Student: A tryptophan lies on one of the helices of my target, a transglycosylase SLT domain-containing protein from Psychrobacter. How does a 76-residue minibinder meet it?

Target: MRYSQSAGIDPAWAYGIMRQESRFVSSARSNVGASGLMQVMPDTAKYIARNLGETYSASRANSGDTNIRYGTWYMGDILSKLNYQPVLATAGYNAGPNNAKRWQPTYGAIAADQYVESIAFPETRNYVKHVMENATIYSSLLGRSQPISQRMGTIPAAF

Starting binder: SEAEVKRDKKNVKISRTAASVLFEISRDLDDVAKNRGGELSDDQKSANKFMRKAARQMLKNAEKALDKSKAKLAAH

Here is the predicted structure of the unmutated complex.
């Protein structure tokens, strides 16, 4: 995988998010599962619709293809706000970008695993660990193994 | 307005990246199943169809919105 932090969305990371949010496929076969693939909250969906120039509709936002469309767009938006750093973006997807920034160091970069242990919300901390693990497994299954520490990288200072 | 064009340009950039990743994940899932000598489950096939449909719709919607906002600005 040769994605730069500024160039795009890493498929392994996107898969990791999707796997964590929906158990990926089994929920999609029920009517509820299609609507839940990306688990986009109503306020987030309104934000996404506004940025897409679309009228918000709760029923449409929960439809299968629109839910994926909104969630994947949000992955890109979150990355752009959080330095294309996958650990920051994962925390931001779960807890919001302001919270992810609040947990960044103030004086110098730190290893991403140190950042994860400093996440105040236990749910978000576990979410980040699971997403990074899912992404690492995905890459391994495709013959593109990368150590999880290298995938996680370093977290820049907020300054 | 210029604000709408700026928004829609950003949206096209994000949408192209998002659509590309959805196509790639759909393809990767097929490749994993093929490499293991099997095929995707019905749930995985359904998810692949949803991902490809979403990717196509993202590209179409984003470019249409940008074309519309540019046309409104030029016609001022």
């Amino acid at each position: 995988m040769r994605y730069s932090q500024s160039a795009g969305i890493d498929p392994a990371w996107a898969y990791g998010i999707m796997r964590q949010e929906s158990r990926f496929v089994s929920s999609a076969r029920s009517n509820v599962g299609a609507s839940g693939l990306m688990q986009v909250m109503p306020d987030t969906a309104k934000y996404i619709a506004r940025n897409l120039g679309e009228t918000y509709s709760a029923s449409r936002a929960n439809s299968g293809d629109t839910n994926i469309r909104y969630g994947t767009w949000y992955m890109g938006d979150i990355l752009s706000k959080l330095n294309y750093q996958p650990v920051l973006a994962t925390a931001g997807y779960n807890a919001g970008p302001n919270n992810a920034k609040r947990w960044q160091p103030t004086y110098g970069a730190i290893a991403a695993d140190q950042y994860v242990e400093s996440i105040a919300f236990p749910e978000t901390r576990n979410y980040v660990k699971h997403v990074m693990e899912n992404a690492t497994i995905y890459s391994s299954l495709l013959g593109r193994s990368q150590p999880i520490s290298q995938r996680m990288g370093t977290i820049p200072a907020a300054f | 307005s210029e604000a709408e064009v700026k928004r829609d340009k950003k949206n096209v950039k994000i949408s192209r990246t998002a659509a590309s990743v959805l196509f790639e994940i759909s393809r990767d899932l097929d490749d994993v199943a093929k490499n293991r000598g099997g095929e995707l489950s019905d749930d995985q096939k359904s998810a692949n169809k949803f991902m490809r449909k979403a990717a196509r719709q993202m590209l179409k919607n984003a470019e249409k919105a940008l074309d519309k906002s540019k046309a409104k600005l030029a016609a001022h």

Tutor: All structures here come from models, and the binding effects are computed, not measured. The binder's first helix runs from that tryptophan, target Trp73, past Thr72 and Pro11 to Leu142. Its second helix covers target Asp65, Ile68 and Arg69. Each round is compared with the reference, the best design so far.

Student: Binder Arg7 rests on target Asn51, and Val21 on target Ile9 and Pro11. Could Arg7Gln + Val21Leu cost the binder some grip?

Tutor: Yes, the predicted grip loosens. Gln7 only grazes Asn51, while Leu21 keeps valine's partners. Binder Asp28 gains a salt bridge to target Arg144, but binder Asn11 leaves target Leu52. Leucine may fit less neatly, though either change could be responsible.

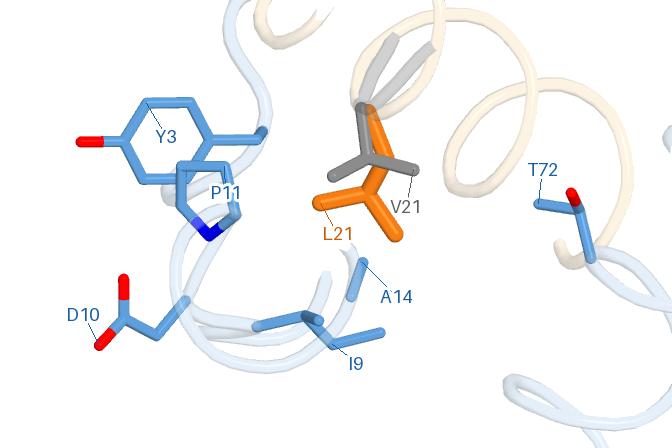
Val21Leu near target Ile9 and Pro11, with the old side chain gray, the new one orange and target residues blue. Throughout, dashed lines are the polar contacts of just the one model drawn; the text goes by what most predictions agree on, which may be fewer bonds.

Student: Binder Lys10 forms a salt bridge with target Asp77, and Leu22 touches target Ile68 and Thr72. Does Lys10Asn + Leu22His make a better or worse binder?

Tutor: A far worse one, by prediction, with no reliable placement. Asparagine lacks the charge for that bridge, and polar histidine probably suits the Ile68 surface poorly.

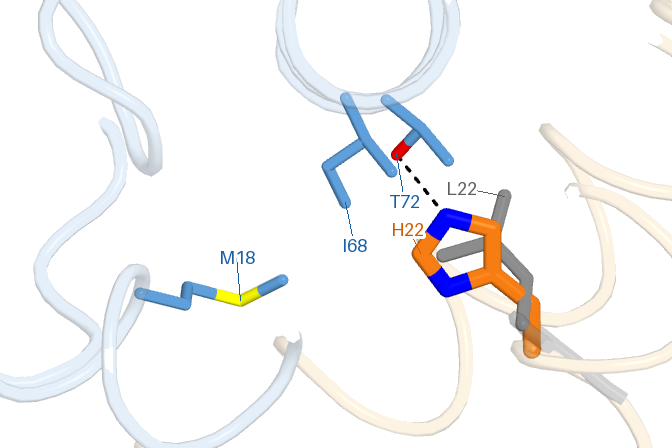
Leu22His near target Met18, Ile68 and Thr72.

Student: Binder Ile25 contacts target Pro11, Ala14 and Tyr15, while Asp43 brushes target Val25. Is Ile25Trp + Asp43Gly an improvement or a regression?

Tutor: A large predicted regression, leaving the binding mode uncertain. Tryptophan may be too bulky there, and glycine can weaken a helix.

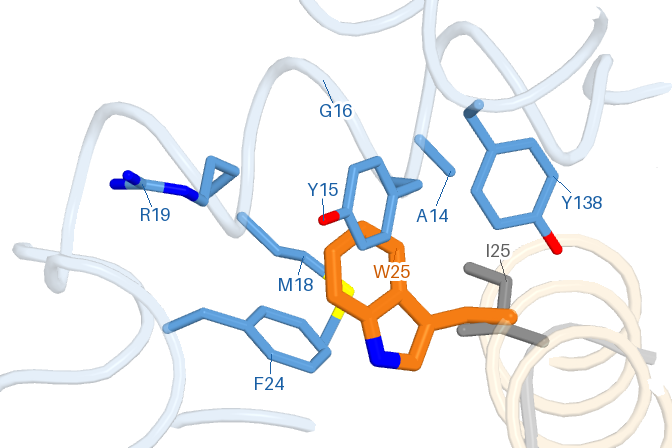
Ile25Trp overlaid on the reference pose, near target Ala14, Tyr15 and Met18.

Student: Binder Arg7 meets target Asn51, and Asp28 hydrogen-bonds to target Tyr138 and touches Leu142. Is Arg7Ser + Asp28Glu a poorer binder?

Tutor: Yes, much poorer in the model. Ser7 finds no lasting partner, and Glu28 keeps Leu142 but loses Tyr138. Binder Asn11 and Val32 also lose target Leu52 and Leu142, respectively. The longer acid may disturb the fit.

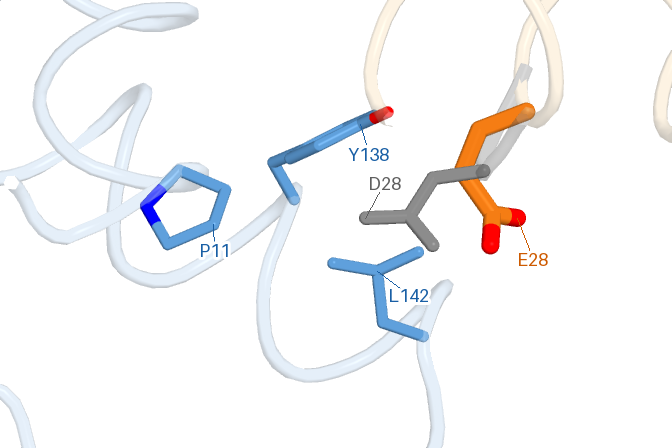
Asp28Glu near target Tyr138 and Leu142.

Student: Binder Glu24 and Ile25 share target Pro11, with Ile25 also on Ala14 and Tyr15. Does Glu24Arg + Ile25Leu hurt binding?

Tutor: No, predicted binding is essentially unchanged. Leu25 keeps those partners and adds target Tyr138, so a similarly sized aliphatic group seems acceptable. Arg24 retains Pro11 but approaches the like-charged target Arg144, possibly offsetting a gain. The starting design remains the reference.

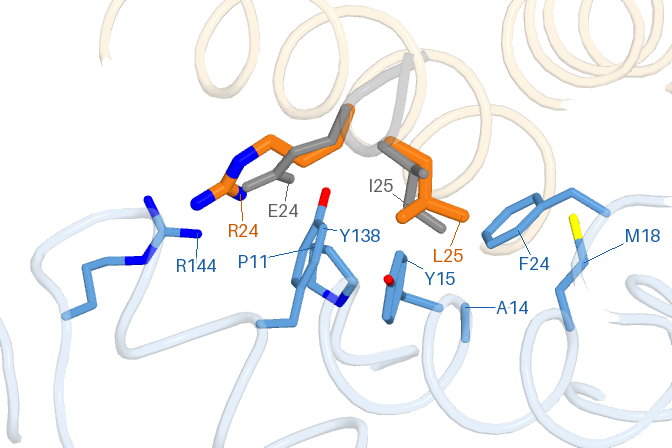
Glu24Arg + Ile25Leu near target Pro11, Tyr15, Tyr138 and Arg144.

Student: Binder Glu24 lies against target Pro11, and Leu29 against target Tyr15. Could Glu24Asp + Leu29Arg loosen the grip?

Tutor: Yes, the computed grip loosens sharply, and no dependable arrangement emerges. Arginine puts charge where leucine covered an aromatic ring, and aspartate offers the proline less carbon surface. Either might matter.

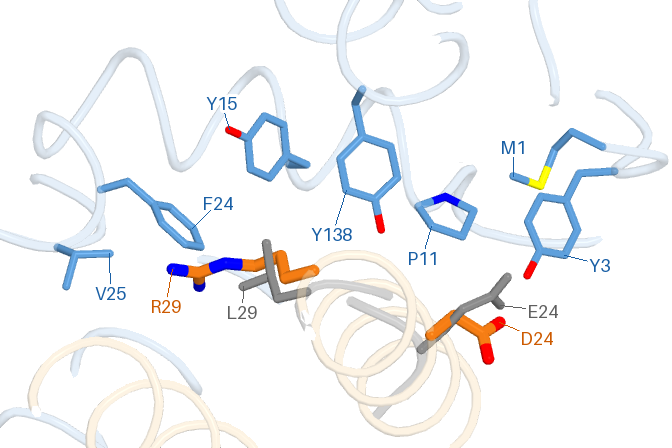
Glu24Asp + Leu29Arg overlaid on the reference pose, near target Pro11 and Tyr15.

Student: Binder Val21 sits on target Ile9 and Pro11, while Gln44 has no stable partner. How would you assess Val21His + Gln44Met, better or worse?

Tutor: Far worse in the prediction, with the docking unresolved. I suspect histidine, which brings a polar ring to a close nonpolar contact.

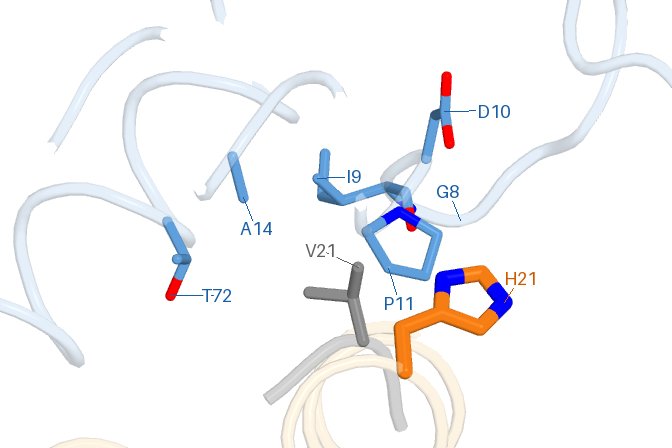
Val21His near target Ile9, Pro11 and Ala14.

Student: Binder Glu24 touches target Pro11, and Ala65 skims target Leu52. Is Glu24Gln + Ala65Leu an improvement or a regression?

Tutor: A predicted improvement, and the new reference. Gln24 keeps Pro11 without the charge, while Leu65 makes no consistent target contact. Binder Arg7 and Asn11 even let go of target Asn51 and Leu52, respectively, so the contacts don't explain the gain.

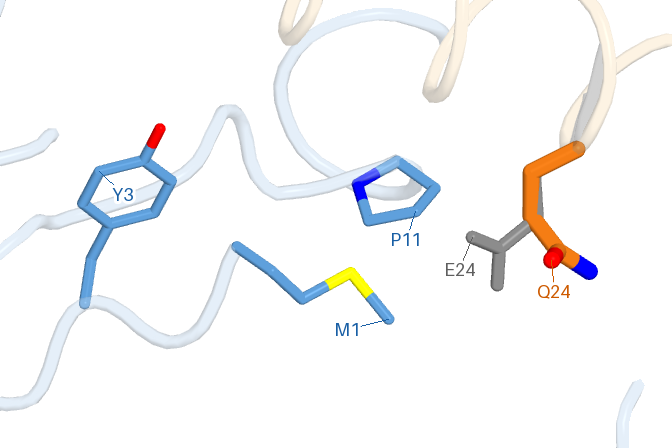
Glu24Gln near target Tyr3 and Pro11.

Student: In this reference, binder Asp43 touches target Val25, and Phe50 covers target Gly64 and Asp65. Is Asp43Lys + Phe50Asn a poorer binder?

Tutor: No, it is predicted to bind better, and both changes carry forward. Lys43 has no regular partner, and Asn50 just brushes target Asp65 and Ile68. Binder Ala47 leaves target Phe24. On the first helix, however, Asn11 and Ser15 gain hydrogen bonds to target Asn51 and Trp73, respectively, and Val21 reaches target Ala14. Perhaps lighter contact by the second helix lets the first settle.

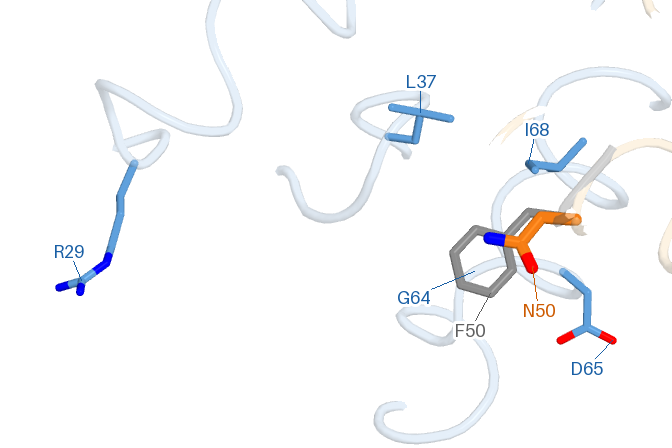
Phe50Asn near target Gly64, Asp65 and Ile68.

Student: Binder Leu29 meets target Tyr15, and Ala47 now lacks a steady partner. Does Leu29Glu + Ala47Ile hurt binding?

Tutor: Yes, predicted binding suffers badly, and the binder's position is uncertain. Both charges at position 29 have now fared poorly, suggesting that Tyr15 prefers nonpolar cover, though isoleucine may contribute.

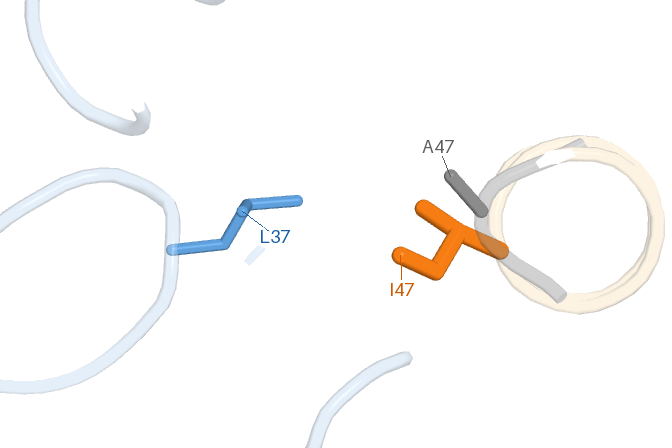
Ala47Ile overlaid on the reference pose, near target Leu37.

Student: Binder Lys10 now only grazes target Ser80, and Leu29 stays on target Tyr15. Could Lys10Arg + Leu29Tyr cost some grip?

Tutor: Yes, a great deal in the model, which cannot place the binder reliably. Lysine to arginine is conservative, so tyrosine's bulk or hydroxyl seems the likelier cause.

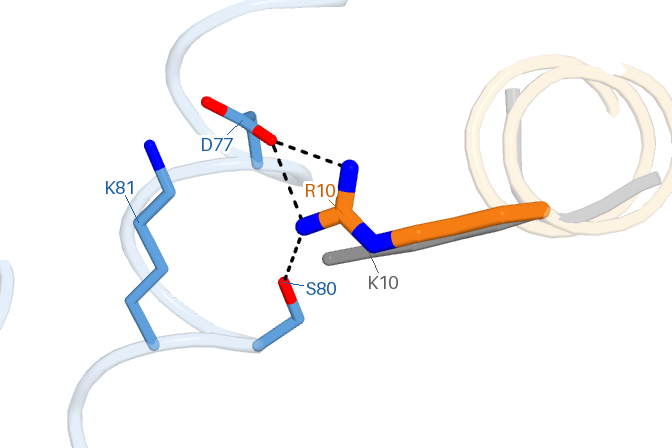
Lys10Arg near target Asp77, Ser80 and Lys81.

Student: Binder Ile14 spans target Trp73, Gly76 and Asp77, and Val21 spans target Ile9, Pro11 and Ala14. Would Ile14Ala + Val21Ala bind better or worse?

Tutor: Far worse, as computed, without a trustworthy complex. Shortening both side chains probably removes too much buried nonpolar surface.

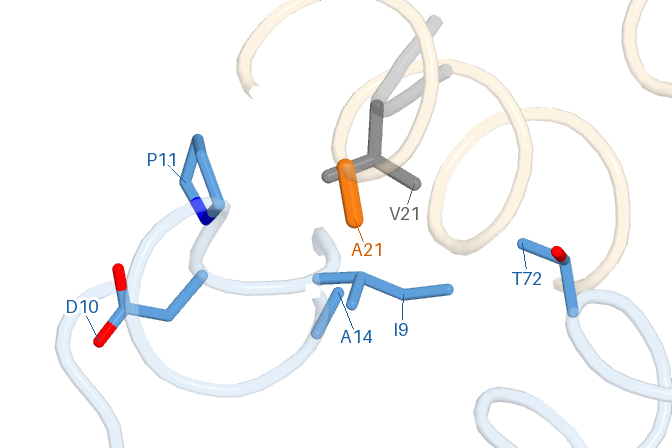
Val21Ala overlaid on the reference pose, near target Ile9, Pro11 and Ala14.

Student: Binder Ala18 faces target Thr72, and Ile25 contacts target Pro11, Ala14 and Tyr15. Is Ala18Leu + Ile25Tyr an improvement or a regression?

Tutor: A steep predicted regression, with no settled orientation. Both add bulk where room may be scarce, and tyrosine echoes the earlier tryptophan at position 25.

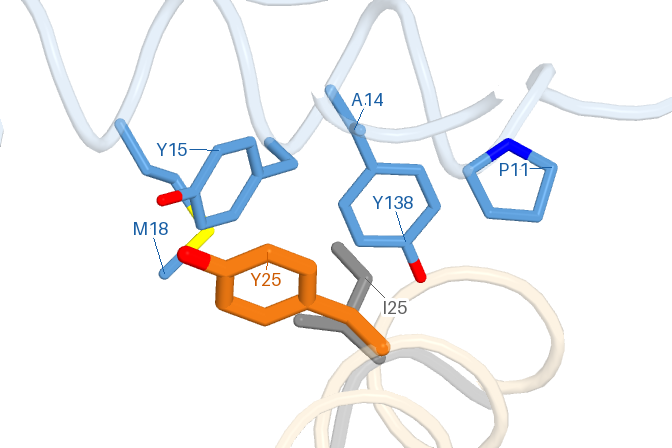
Ile25Tyr overlaid on the reference pose, near target Pro11, Ala14 and Tyr15.

Student: Binder Ile14 lies over target Trp73, Gly76 and Asp77, with Ala18 on target Thr72. Is Ile14Tyr + Ala18Val a poorer binder?

Tutor: Yes, it is expected to be much poorer, and its placement is doubtful. Gly76 has no side chain and lets helices approach closely, so larger groups may wedge them apart.

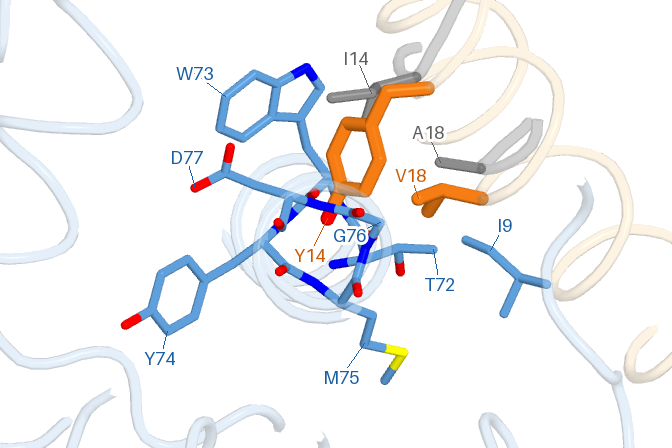
Ile14Tyr + Ala18Val overlaid on the reference pose, near target Thr72, Trp73 and Gly76.

Student: Binder Asp28 engages target Tyr138 and Leu142, and Leu29 target Tyr15. Does Asp28Tyr + Leu29Val hurt binding?

Tutor: Yes, severely in the prediction, with no convincing fit. Tyrosine is unlikely to reproduce aspartate's hydrogen bond, and valine may fall short of Tyr15.

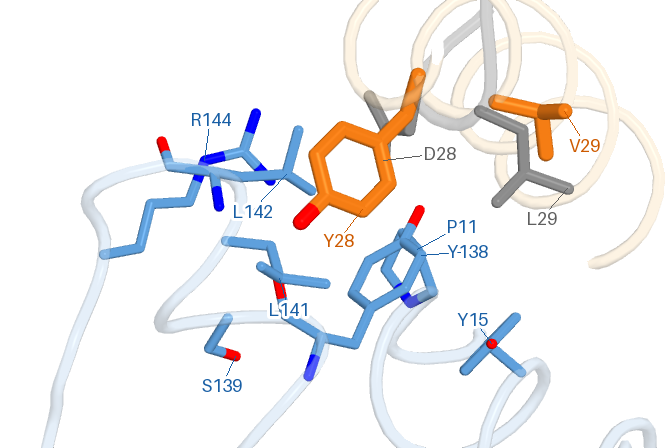
Asp28Tyr + Leu29Val overlaid on the reference pose, near target Tyr15, Tyr138 and Leu142.

Student: Binder Asn11 hydrogen-bonds to target Asn51 and, through backbone, with Trp73, while Asp28 bonds to target Tyr138. Could Asn11Ser + Asp28Glu weaken the grip?

Tutor: Yes, the modelled grip is far weaker, and the binder sits differently. Ser11 bonds to target Arg69 instead. Glu28 keeps target Tyr138 and Leu142 and adds a salt bridge to Arg144, so losing asparagine's anchorage may matter more, though glutamate also featured in an earlier loss.

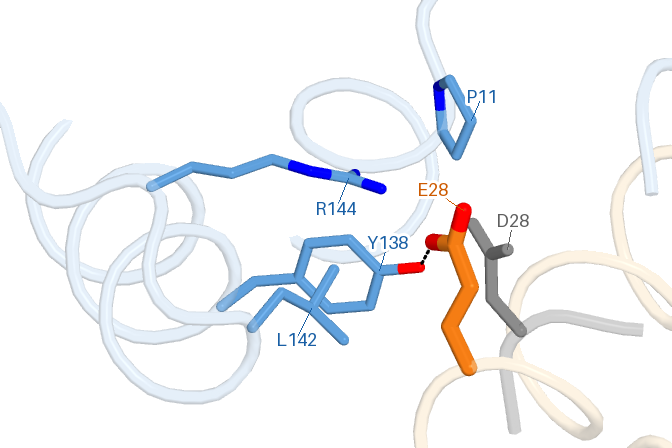
Asp28Glu near target Tyr138, Leu142 and Arg144.

Student: Binder Val32 touches target Leu141 and Leu142, and Ala54 target Asp65 and Ile68. Does Val32Trp + Ala54Arg make a better or worse binder?

Tutor: A much worse predicted binder, whose pose stays unclear. Arginine might seem suited to Asp65, but it probably lacks room and comes near target Arg69. Tryptophan could also crowd the leucines.

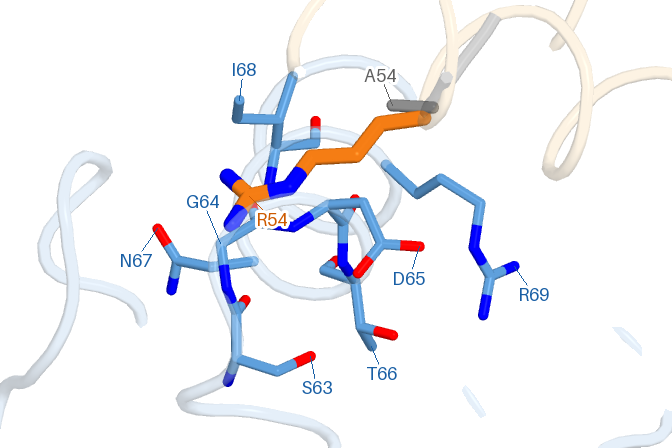
Ala54Arg overlaid on the reference pose, near target Asp65, Ile68 and Arg69.

Student: Binder Asn11 links target Asn51 and Trp73, and Arg36 brushes target Leu141. Is Asn11Gln + Arg36Lys an improvement or a regression?

Tutor: A large computed regression. Lys36 still brushes Leu141. Gln11 keeps the bond to Asn51's backbone but loses the one to its side chain, along with Trp73, and binder Val21 leaves target Ala14. Taken with serine, this suggests that asparagine's length matters.

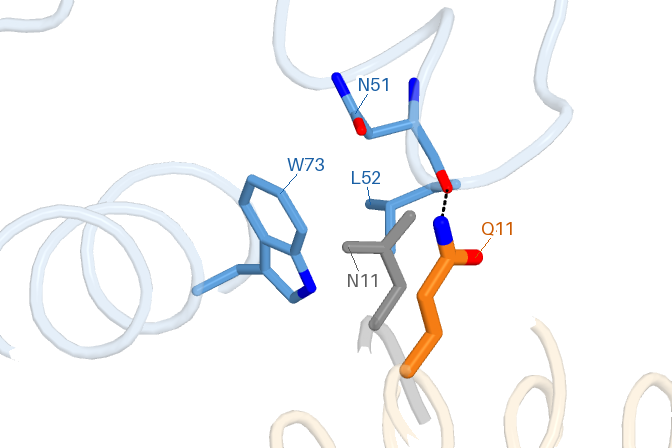
Asn11Gln near target Asn51, Leu52 and Trp73.

Student: Binder Ala18 rests on target Thr72, and Asn61 hydrogen-bonds to target Glu54. Is Ala18Asn + Asn61Asp a poorer binder?

Tutor: Yes, far poorer by prediction. Asn18 still touches Thr72, but Asp61 puts negative charge beside Glu54, and binder Asn11 loses much of its hold on target Asn51 and Trp73. Repulsion, crowding or both could be responsible.

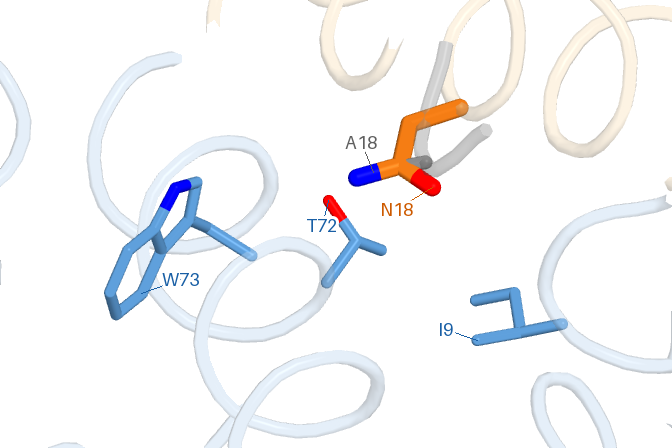
Ala18Asn near target Ile9, Thr72 and Trp73.

Student: Which design comes out best?

Tutor: The one carrying Glu24Gln + Asp43Lys + Phe50Asn + Ala65Leu. It is predicted to bind far better than the start, with a confidently modelled interface.

Final binder: SEAEVKRDKKNVKISRTAASVLFQISRDLDDVAKNRGGELSDKQKSANKNMRKAARQMLKNAEKLLDKSKAKLAAH

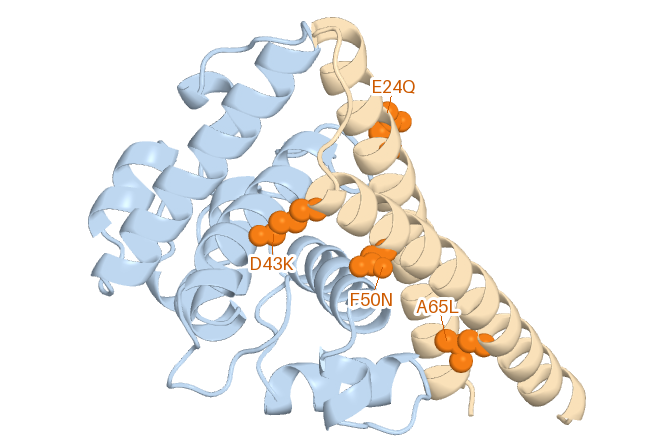
The whole final complex, with the target pale blue, the binder pale orange and side chains that differ from the start as orange spheres.

Student: What does this target want from a binder?

Tutor: Changes came in pairs, so individual preferences are inferences. The predictions favor a closely fitted, mostly aliphatic first helix: Ile14 over target Trp73 and Gly76, small Ala18 and nonpolar Leu22 against target Thr72, and Val21 on target Ile9 and Pro11. Further along, they favor isoleucine or leucine at binder position 25, Leu29 against target Tyr15, and Val32 by target Leu141 and Leu142.

Short polar residues secure the ends, with binder Asn11 at target Asn51 and Trp73, and binder Asp28 at target Tyr138. On the second helix, the best design keeps Met51 and little Ala54 against target Ile68, Met58 by target Trp73, and neutral Asn61 beside target Glu54.

The predictions argue against aromatic rings or charges in place of the aliphatic contacts, trimming those contacts to alanine, enlarging the binder's Ala18 or Ala54, and altering the reach of its Asn11 or Asp28. The gains come instead from changes around the edge of the interface that leave this central fit intact.